Q: The target is an alkaline proteinase inhibitor/outer membrane lipoprotein Omp19 domain-containing protein from Sphingomonadaceae.

Target sequence: MRSTILLAAALGLAACSGGESANNESSGGSAAVEPTPNDLTVDPQNSVVPIPAVSPSPIAAIPGGFQGHWGMVSGDCDPASGADKGTLTIAGNRLSFFESRGTAATIRQTRPDQIAFDLPMSGEGMTWSEPTTLTLLDDGKTLVREAKGDANRAGSFRYSRCPA

Starting minibinder: QFPYSREEAERIVEELLRRAREAGDRDAIEVLEQILENVRRGKNPLSPSSFRYYYQKYYKKYLGQ

The two are predicted to dock like this:
């Protein structure tokens, strides 16, 4: 299997990710720019630092807009179907998937409709860590879950809110 | 891991999606559109296990044995 080919596209992120080195103080201070014609060593001209972005303080609970039942497909909203493989239930700080579950820790609200947290997971006889960002869209009817960690579990997943 | 290049994966998922649309398979359309979005962003369509389950199900249904 030739797994190497797809990775070349990741380099483009470096250009767009000036943000990884930027503290995202969105004013975009070009703080790193001073002419240094001699050497490309560490940026010695970075004497002006934009106001650093601070992480929000953790919150105790997942906000109400994220709570409830979510499904990738309509059948995921019917637990009697026996085929609800794309289900996600958020109750309190607990996220429950078809065969795995976790309790959110160190929850931070990064935007009015977005939270991020650590998610120690268990299921299928294993444990793992799955740092997670949840974003609400469409007036709270759509949930986007971005999961990091193990390459076999990482990704971006979209859910529709299940009817009550 | 997913054994195909991003372009190959995109073609496969696009074909699955075309067939699901021809069949009026709303559940397949919903999940295959998400898988396609992830493939276009350079993600593996078999990650995570829920995508793997639905990808395999609809691959068998529309392109498989």
């Amino acid at each position: 299997m030739r797994s190497t080919i797809l990775l070349a596209a990741a380099l483009g992120l470096a250009a767009c990710s000036g943000g990884e080195s930027a503290n995202n103080e969105s004013s975009g201070g070009s703080a790193a720019v001073e002419p240094t014609p001699n050497d490309l060593t560490v940026d010695p001209q970075n004497s002006v630092v934009p106001i650093p972005a601070v992480s929000p303080s953790p919150i105790a609970a997942i906000p109400g807009g994220f709570q409830g039942h979510w499904g990738m497909v309509s059948g995921d909203c019917d637990p009697a179907s026996g085929a609800d493989k794309g289900t996600l239930t958020i109750a309190g700080n607990r996220l429950s998937f078809f065969e795995s579950r976790g309790t959110a820790a160190t929850i931070r609200q990064t935007r009015p409709d977005q939270i991020a947290f650590d998610l120690p997971m268990s299921g299928e006889g294993m444990t793992w860590s799955e740092p997670t960002t949840l974003t609400l869209l469409d007036d709270g009817k759509t949930l986007v879950r971005e999961a990091k960690g193990d390459a076999n579990r990482a990704g971006s997943f979209r859910y529709s809110r299940c009817p009550a | 891991q997913f054994p195909y290049s991003r372009e190959e994966a995109e073609r496969i998922v696009e074909e699955l999606l075309r067939r699901a649309r021809e069949a009026g398979d709303r559940d397949a359309i919903e999940v295959l559109e998400q898988i396609l979005e992830n493939v276009r962003r350079g993600k593996n369509p078999l990650s995570p296990s829920s995508f793997r389950y639905y990808y395999q199900k609809y691959y068998k249904k529309y392109l498989g044995q």

A: All structures and binding effects here are predictions from modelled interfaces, not measurements.

Q: Would you expect the binder change Y53F to destabilise the complex?

A: No, stability likely stays about the same. Y53, in the binder's third helix, rests against target K85. Phenylalanine keeps the ring and drops the hydroxyl, which may matter little, but the variant's pose is too uncertain to tell. The starting design remains the baseline.

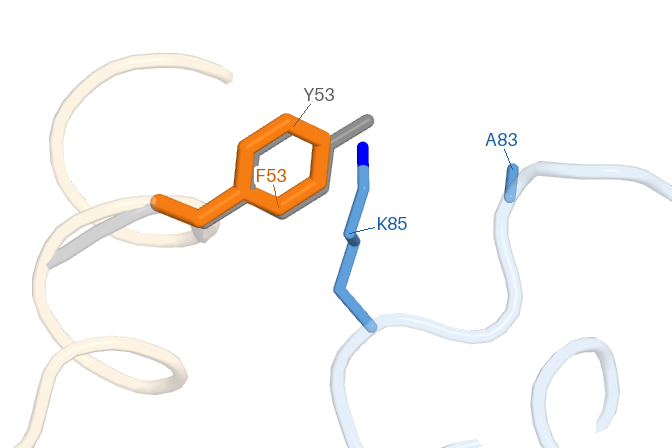
Y53F laid onto the earlier pose near target A83 and K85, with the old side chain gray, the new one orange and target residues blue. In every panel, a dashed line is a polar contact in that particular model; a bond that most other predictions lack is treated as absent in the text.

Q: Claim: the S47G variant and the baseline bind about equally. True or false?

A: False; the variant is predicted to bind far better. Loop residue S47 hydrogen-bonds to the backbone of target N152 and R153, whereas glycine only grazes N152. The binder repositions, and its E30 gains a salt bridge to target R158. Glycine's flexibility may allow a better overall fit. S47G joins the baseline.

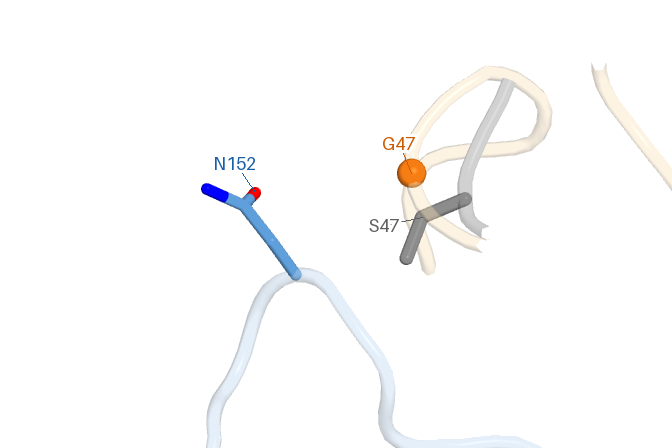
S47G near target N152, with the old binder laid onto the new pose.

Q: Is K43W enhancing, neutral or detrimental for affinity?

A: Enhancing, in the prediction. The binder's loop lysine hardly reaches target A154 and G155, while tryptophan lies against both and S156. Such small residues leave backbone accessible, which plausibly suits a flat ring. K43W is carried forward.

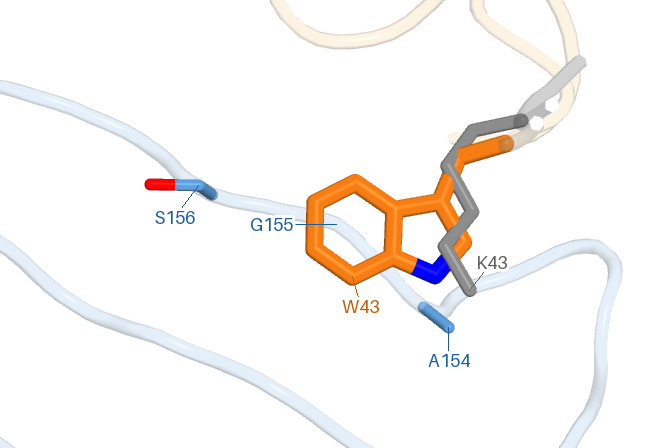
K43W beside target A154, G155 and S156.

Q: Is binding lower or higher after N44F?

A: Much lower, as modelled. N44, in the binder's loop, hydrogen-bonds to target N152. Phenylalanine cannot make that bond and finds no lasting contact instead, so this spot seems to need a polar partner. N44 stays.

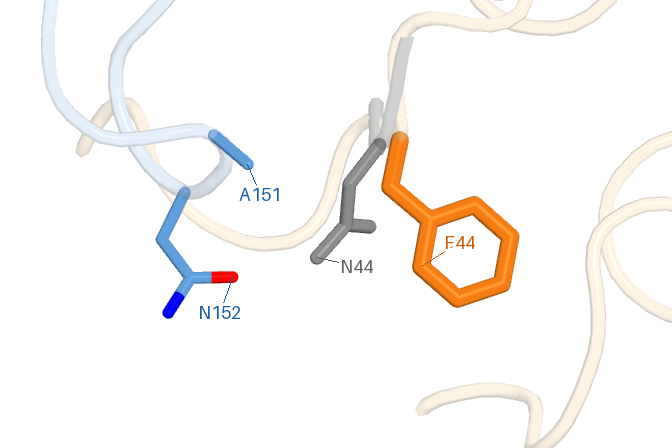
N44F near target A151 and N152.

Q: True or false: V31F would cost the binder some binding.

A: True, a large loss is predicted. V31, in the second helix, sits against target V73; phenylalanine meets M72 instead. Binder S49 and S50 gain hydrogen bonds, but the E30 salt bridge goes, as does packing by P48 on target F157 and by S50 on M72. The ring is probably too bulky, and valine stays.

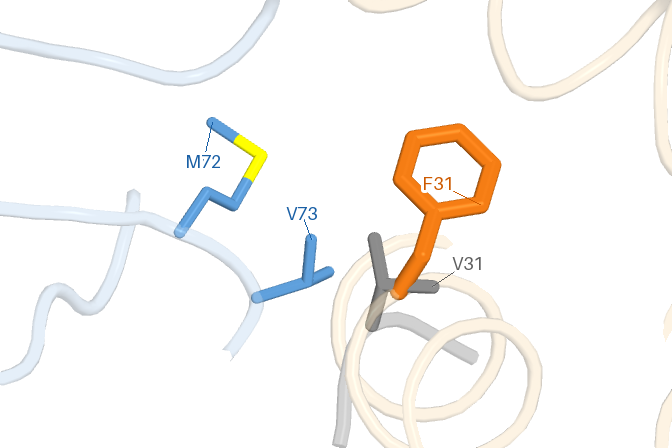
V31F beside target M72 and V73.

Q: Does E37S give better affinity than the baseline?

A: No, predicted affinity is about equal. E37, in the second helix, forms a salt bridge with target R158, and serine makes no regular contact. The bridge may be dispensable because binder E30 also pairs with that arginine. The baseline is unchanged.

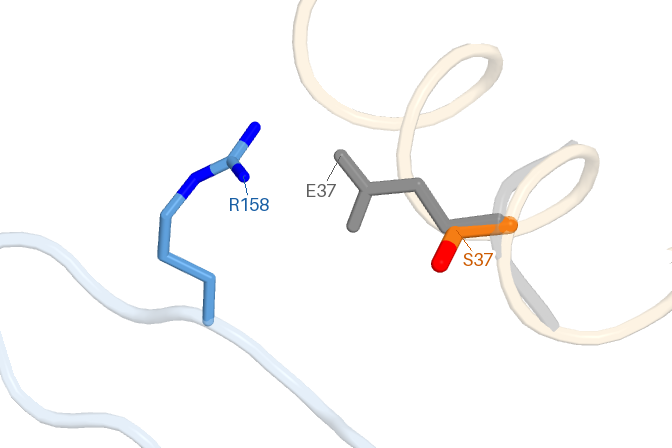
E37S near target R158.

Q: Would you expect E30M with F51L to destabilise the complex?

A: Yes, it is likely much less stable. Methionine gives up the second helix's E30 bridge to target R158 and only brushes target M72 and S160. Leucine, in the third helix, still meets target M72 and F157, as F51 does. The binder moves, gaining a bond from Y53 to target E99 but losing its E37 bridge and the P48 and S50 packing. Either change could be responsible, and neither is kept.

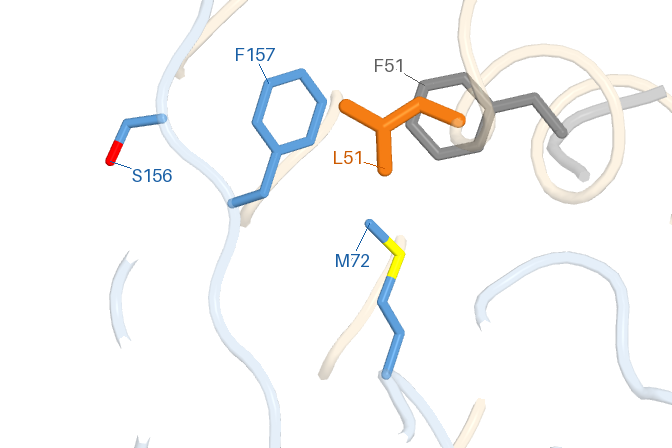
F51L among target M72, S156 and F157.

Q: Claim: a variant with F51Y and Y53L binds about as well as the baseline. True or false?

A: False; it is predicted to bind far worse. Y51 retains the contacts with target M72 and F157 and adds a hydrogen bond to the S156 backbone, while L53 still touches target K85. However, binder W43 loses its hold on target A154, G155 and S156. The hydroxyl might disturb that neighbourhood, but the two changes cannot be separated. Both are dropped.

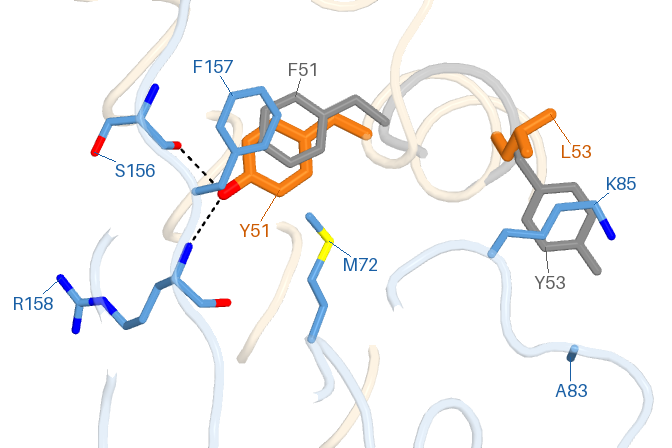
F51Y and Y53L with target M72, A83, K85, S156, F157 and R158.

Q: How would you classify W43L: enhancing, neutral or detrimental?

A: Detrimental, by prediction. Like the original lysine, leucine only skims target A154 and G155, which tryptophan covers along with S156. Binder R41 gains a salt bridge to target E146, while binder Y54 loses its bond to the target's A83 backbone. Hydrophobicity alone seems insufficient here, so W43 stays.

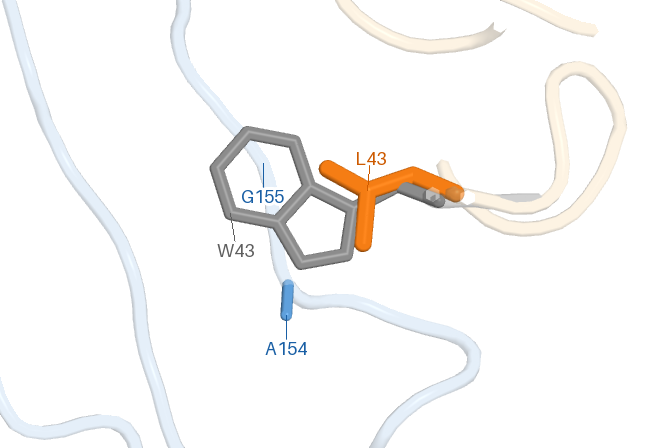
W43L near target A154 and G155, with the old binder laid onto the new pose.

Q: Is binding lower or higher after F51A?

A: The model puts it far lower. Phenylalanine spans target M72 and F157, but alanine reaches only F157. The binder settles differently, with new contacts from N44 and P48, yet loses the E30 bridge and D27's hydrogen bonds to target S74. The large ring appears to anchor the arrangement, and it stays.

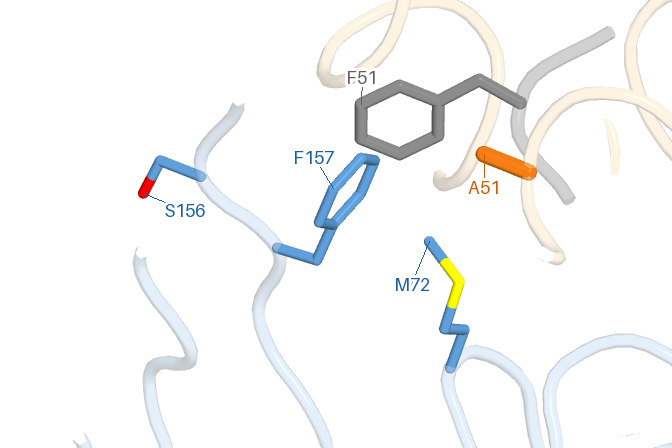
F51A among target M72, S156 and F157.

Q: True or false: D27G would cost some binding.

A: True, binding is predicted to weaken. D27, in the second helix, leans on target V73 and hydrogen-bonds to both the side chain and backbone of S74. Glycine keeps only a faint touch on V73, and the E30 bridge disappears too. Aspartate probably pins this end of the helix, and it is retained.

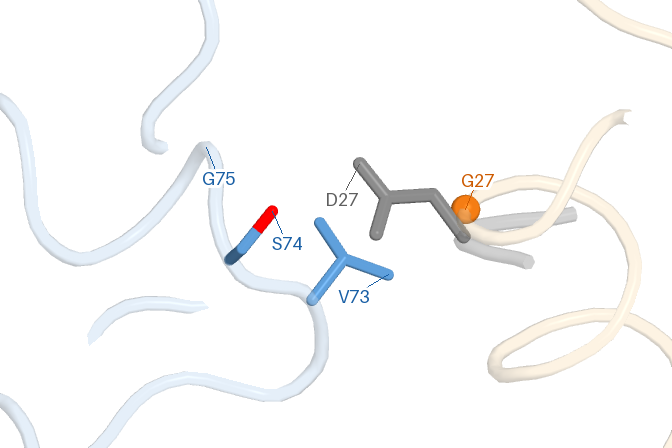
D27G near target V73, S74 and G75.

Q: Does Q34E improve on the baseline's affinity?

A: No, predicted affinity is far poorer. Q34, in the second helix, lies along target R158 and hydrogen-bonds to its backbone. Glutamate might seem a natural partner for arginine, but it lacks glutamine's hydrogen-bond donor and adds charge near binder E30 and E37. The variant has no reliable pose, so these explanations are tentative. Q34 stays.

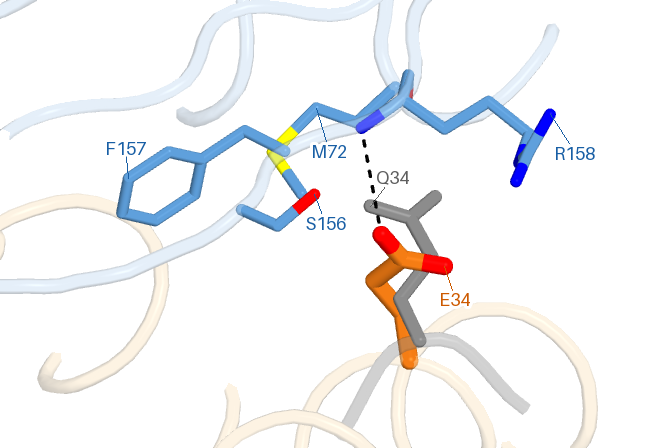
Q34E with target M72, S156, F157 and R158.

Q: Would you expect D27E with E33Y to destabilise the complex?

A: Yes, likely by a lot. Both lie in the second helix. The longer E27 still touches target V73 but loses the S74 hydrogen bonds, and Y33 gives up E33's marginal contact with target R158. Binder E30 leaves R158 for V73 and the S74 backbone. Aspartate's shorter reach may matter, though this pair cannot establish that. Neither change is kept.

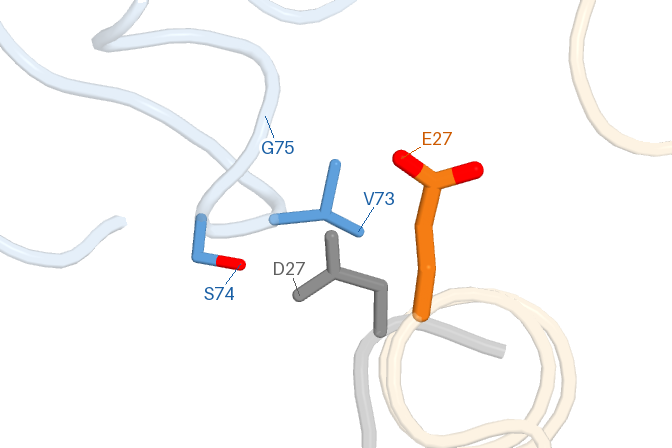
D27E near target V73, S74 and G75.

Q: Claim: the P48L variant and the baseline bind about equally. True or false?

A: False; the variant is expected to bind far worse. Loop residue P48 nestles against target R153 and F157. Leucine retains only F157, and binder S50 loses contact with target M72. Proline's rigid ring may shape the loop for this surface, and it stays.

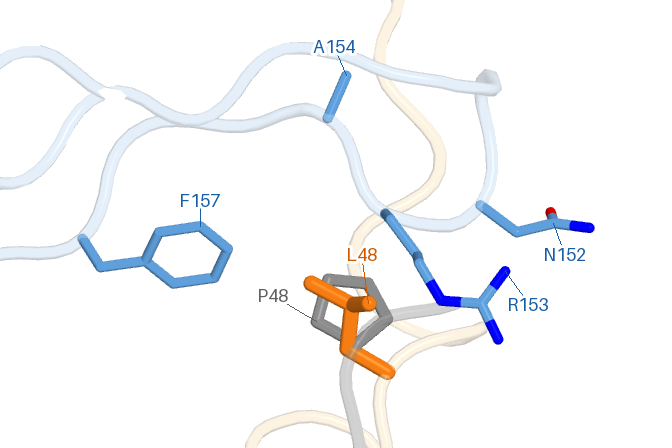
P48L with target N152, R153, A154 and F157.

Q: Is Y54I enhancing, neutral or detrimental?

A: Strongly detrimental, as computed. Y54, in the third helix, rests against target V73 and K85 and hydrogen-bonds to D76 and the A83 backbone. Isoleucine keeps the packing and adds M72, but cannot make those bonds. The binder shifts, gaining some contacts while weakening those of D27, E37 and W43. Tyrosine's reach and hydroxyl probably both count, so it stays.

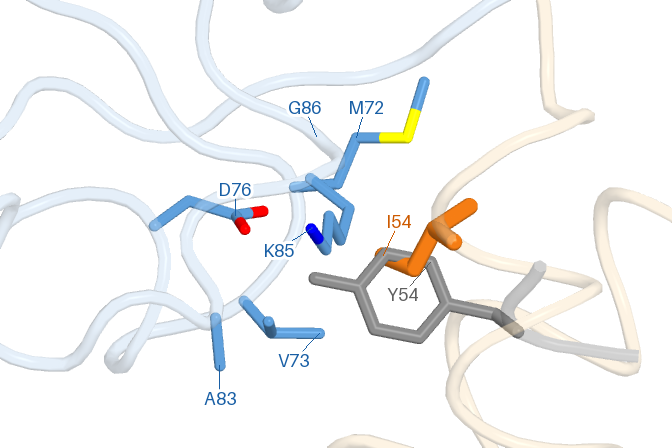
Y54I among target M72, V73, D76, A83, K85 and G86.

Q: Is binding lower or higher after A9I with W43H?

A: Higher, in the prediction. Position 9, in the first helix, has no persistent target contact with either side chain. Histidine keeps a flat ring against target A154 and G155 but no longer covers S156. The contacts do not explain the gain, and neither change can be credited alone. Both enter the baseline.

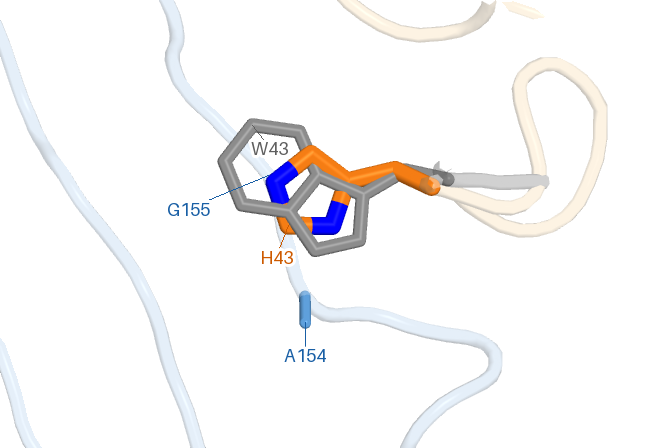
W43H near target A154 and G155, with the old binder laid onto the new pose.

Q: Which design is best overall?

A: The one carrying A9I, K43H and S47G relative to the start. It is predicted to bind far better than the starting design, with a confidently modelled interface.

Final sequence: QFPYSREEIERIVEELLRRAREAGDRDAIEVLEQILENVRRGHNPLGPSSFRYYYQKYYKKYLGQ

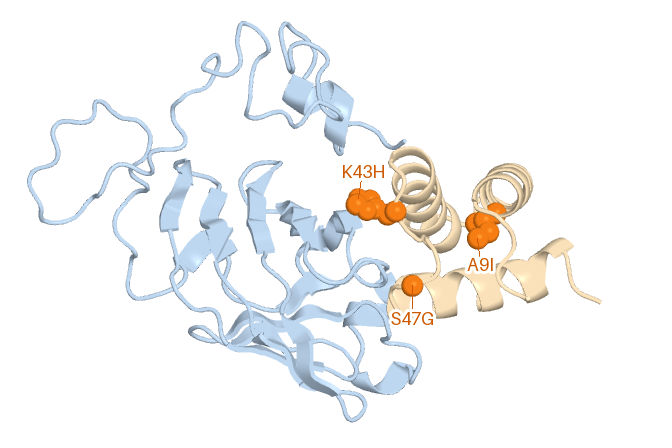
The final complex, with the target pale blue, the binder pale orange and side chains that differ from the start as orange spheres.

Q: What does this target want from a binder?

A: The predictions favor a hydrophobic centre, with binder F51 against target M72 and F157, P48 against R153 and F157, and a compact V31 against V73. Around it they favor well-placed hydrogen bonds: binder D27 to target S74, Q34 to the R158 backbone, N44 to N152, and Y54 to D76 and A83. The binder's loop does best with glycine at 47 and a flat ring at 43, over target A154 and G155. Binder E30's salt bridge to R158 accompanies the better designs, though no round tests it alone, while E37's looks dispensable.

The predictions argue against adding bulk at binder position 31, stripping the ring from 51, putting an acid at 34, or replacing P48 with leucine. They also disfavor trading the hydrogen-bonding side chains at 27, 44 and 54 for ones that cannot reproduce those bonds.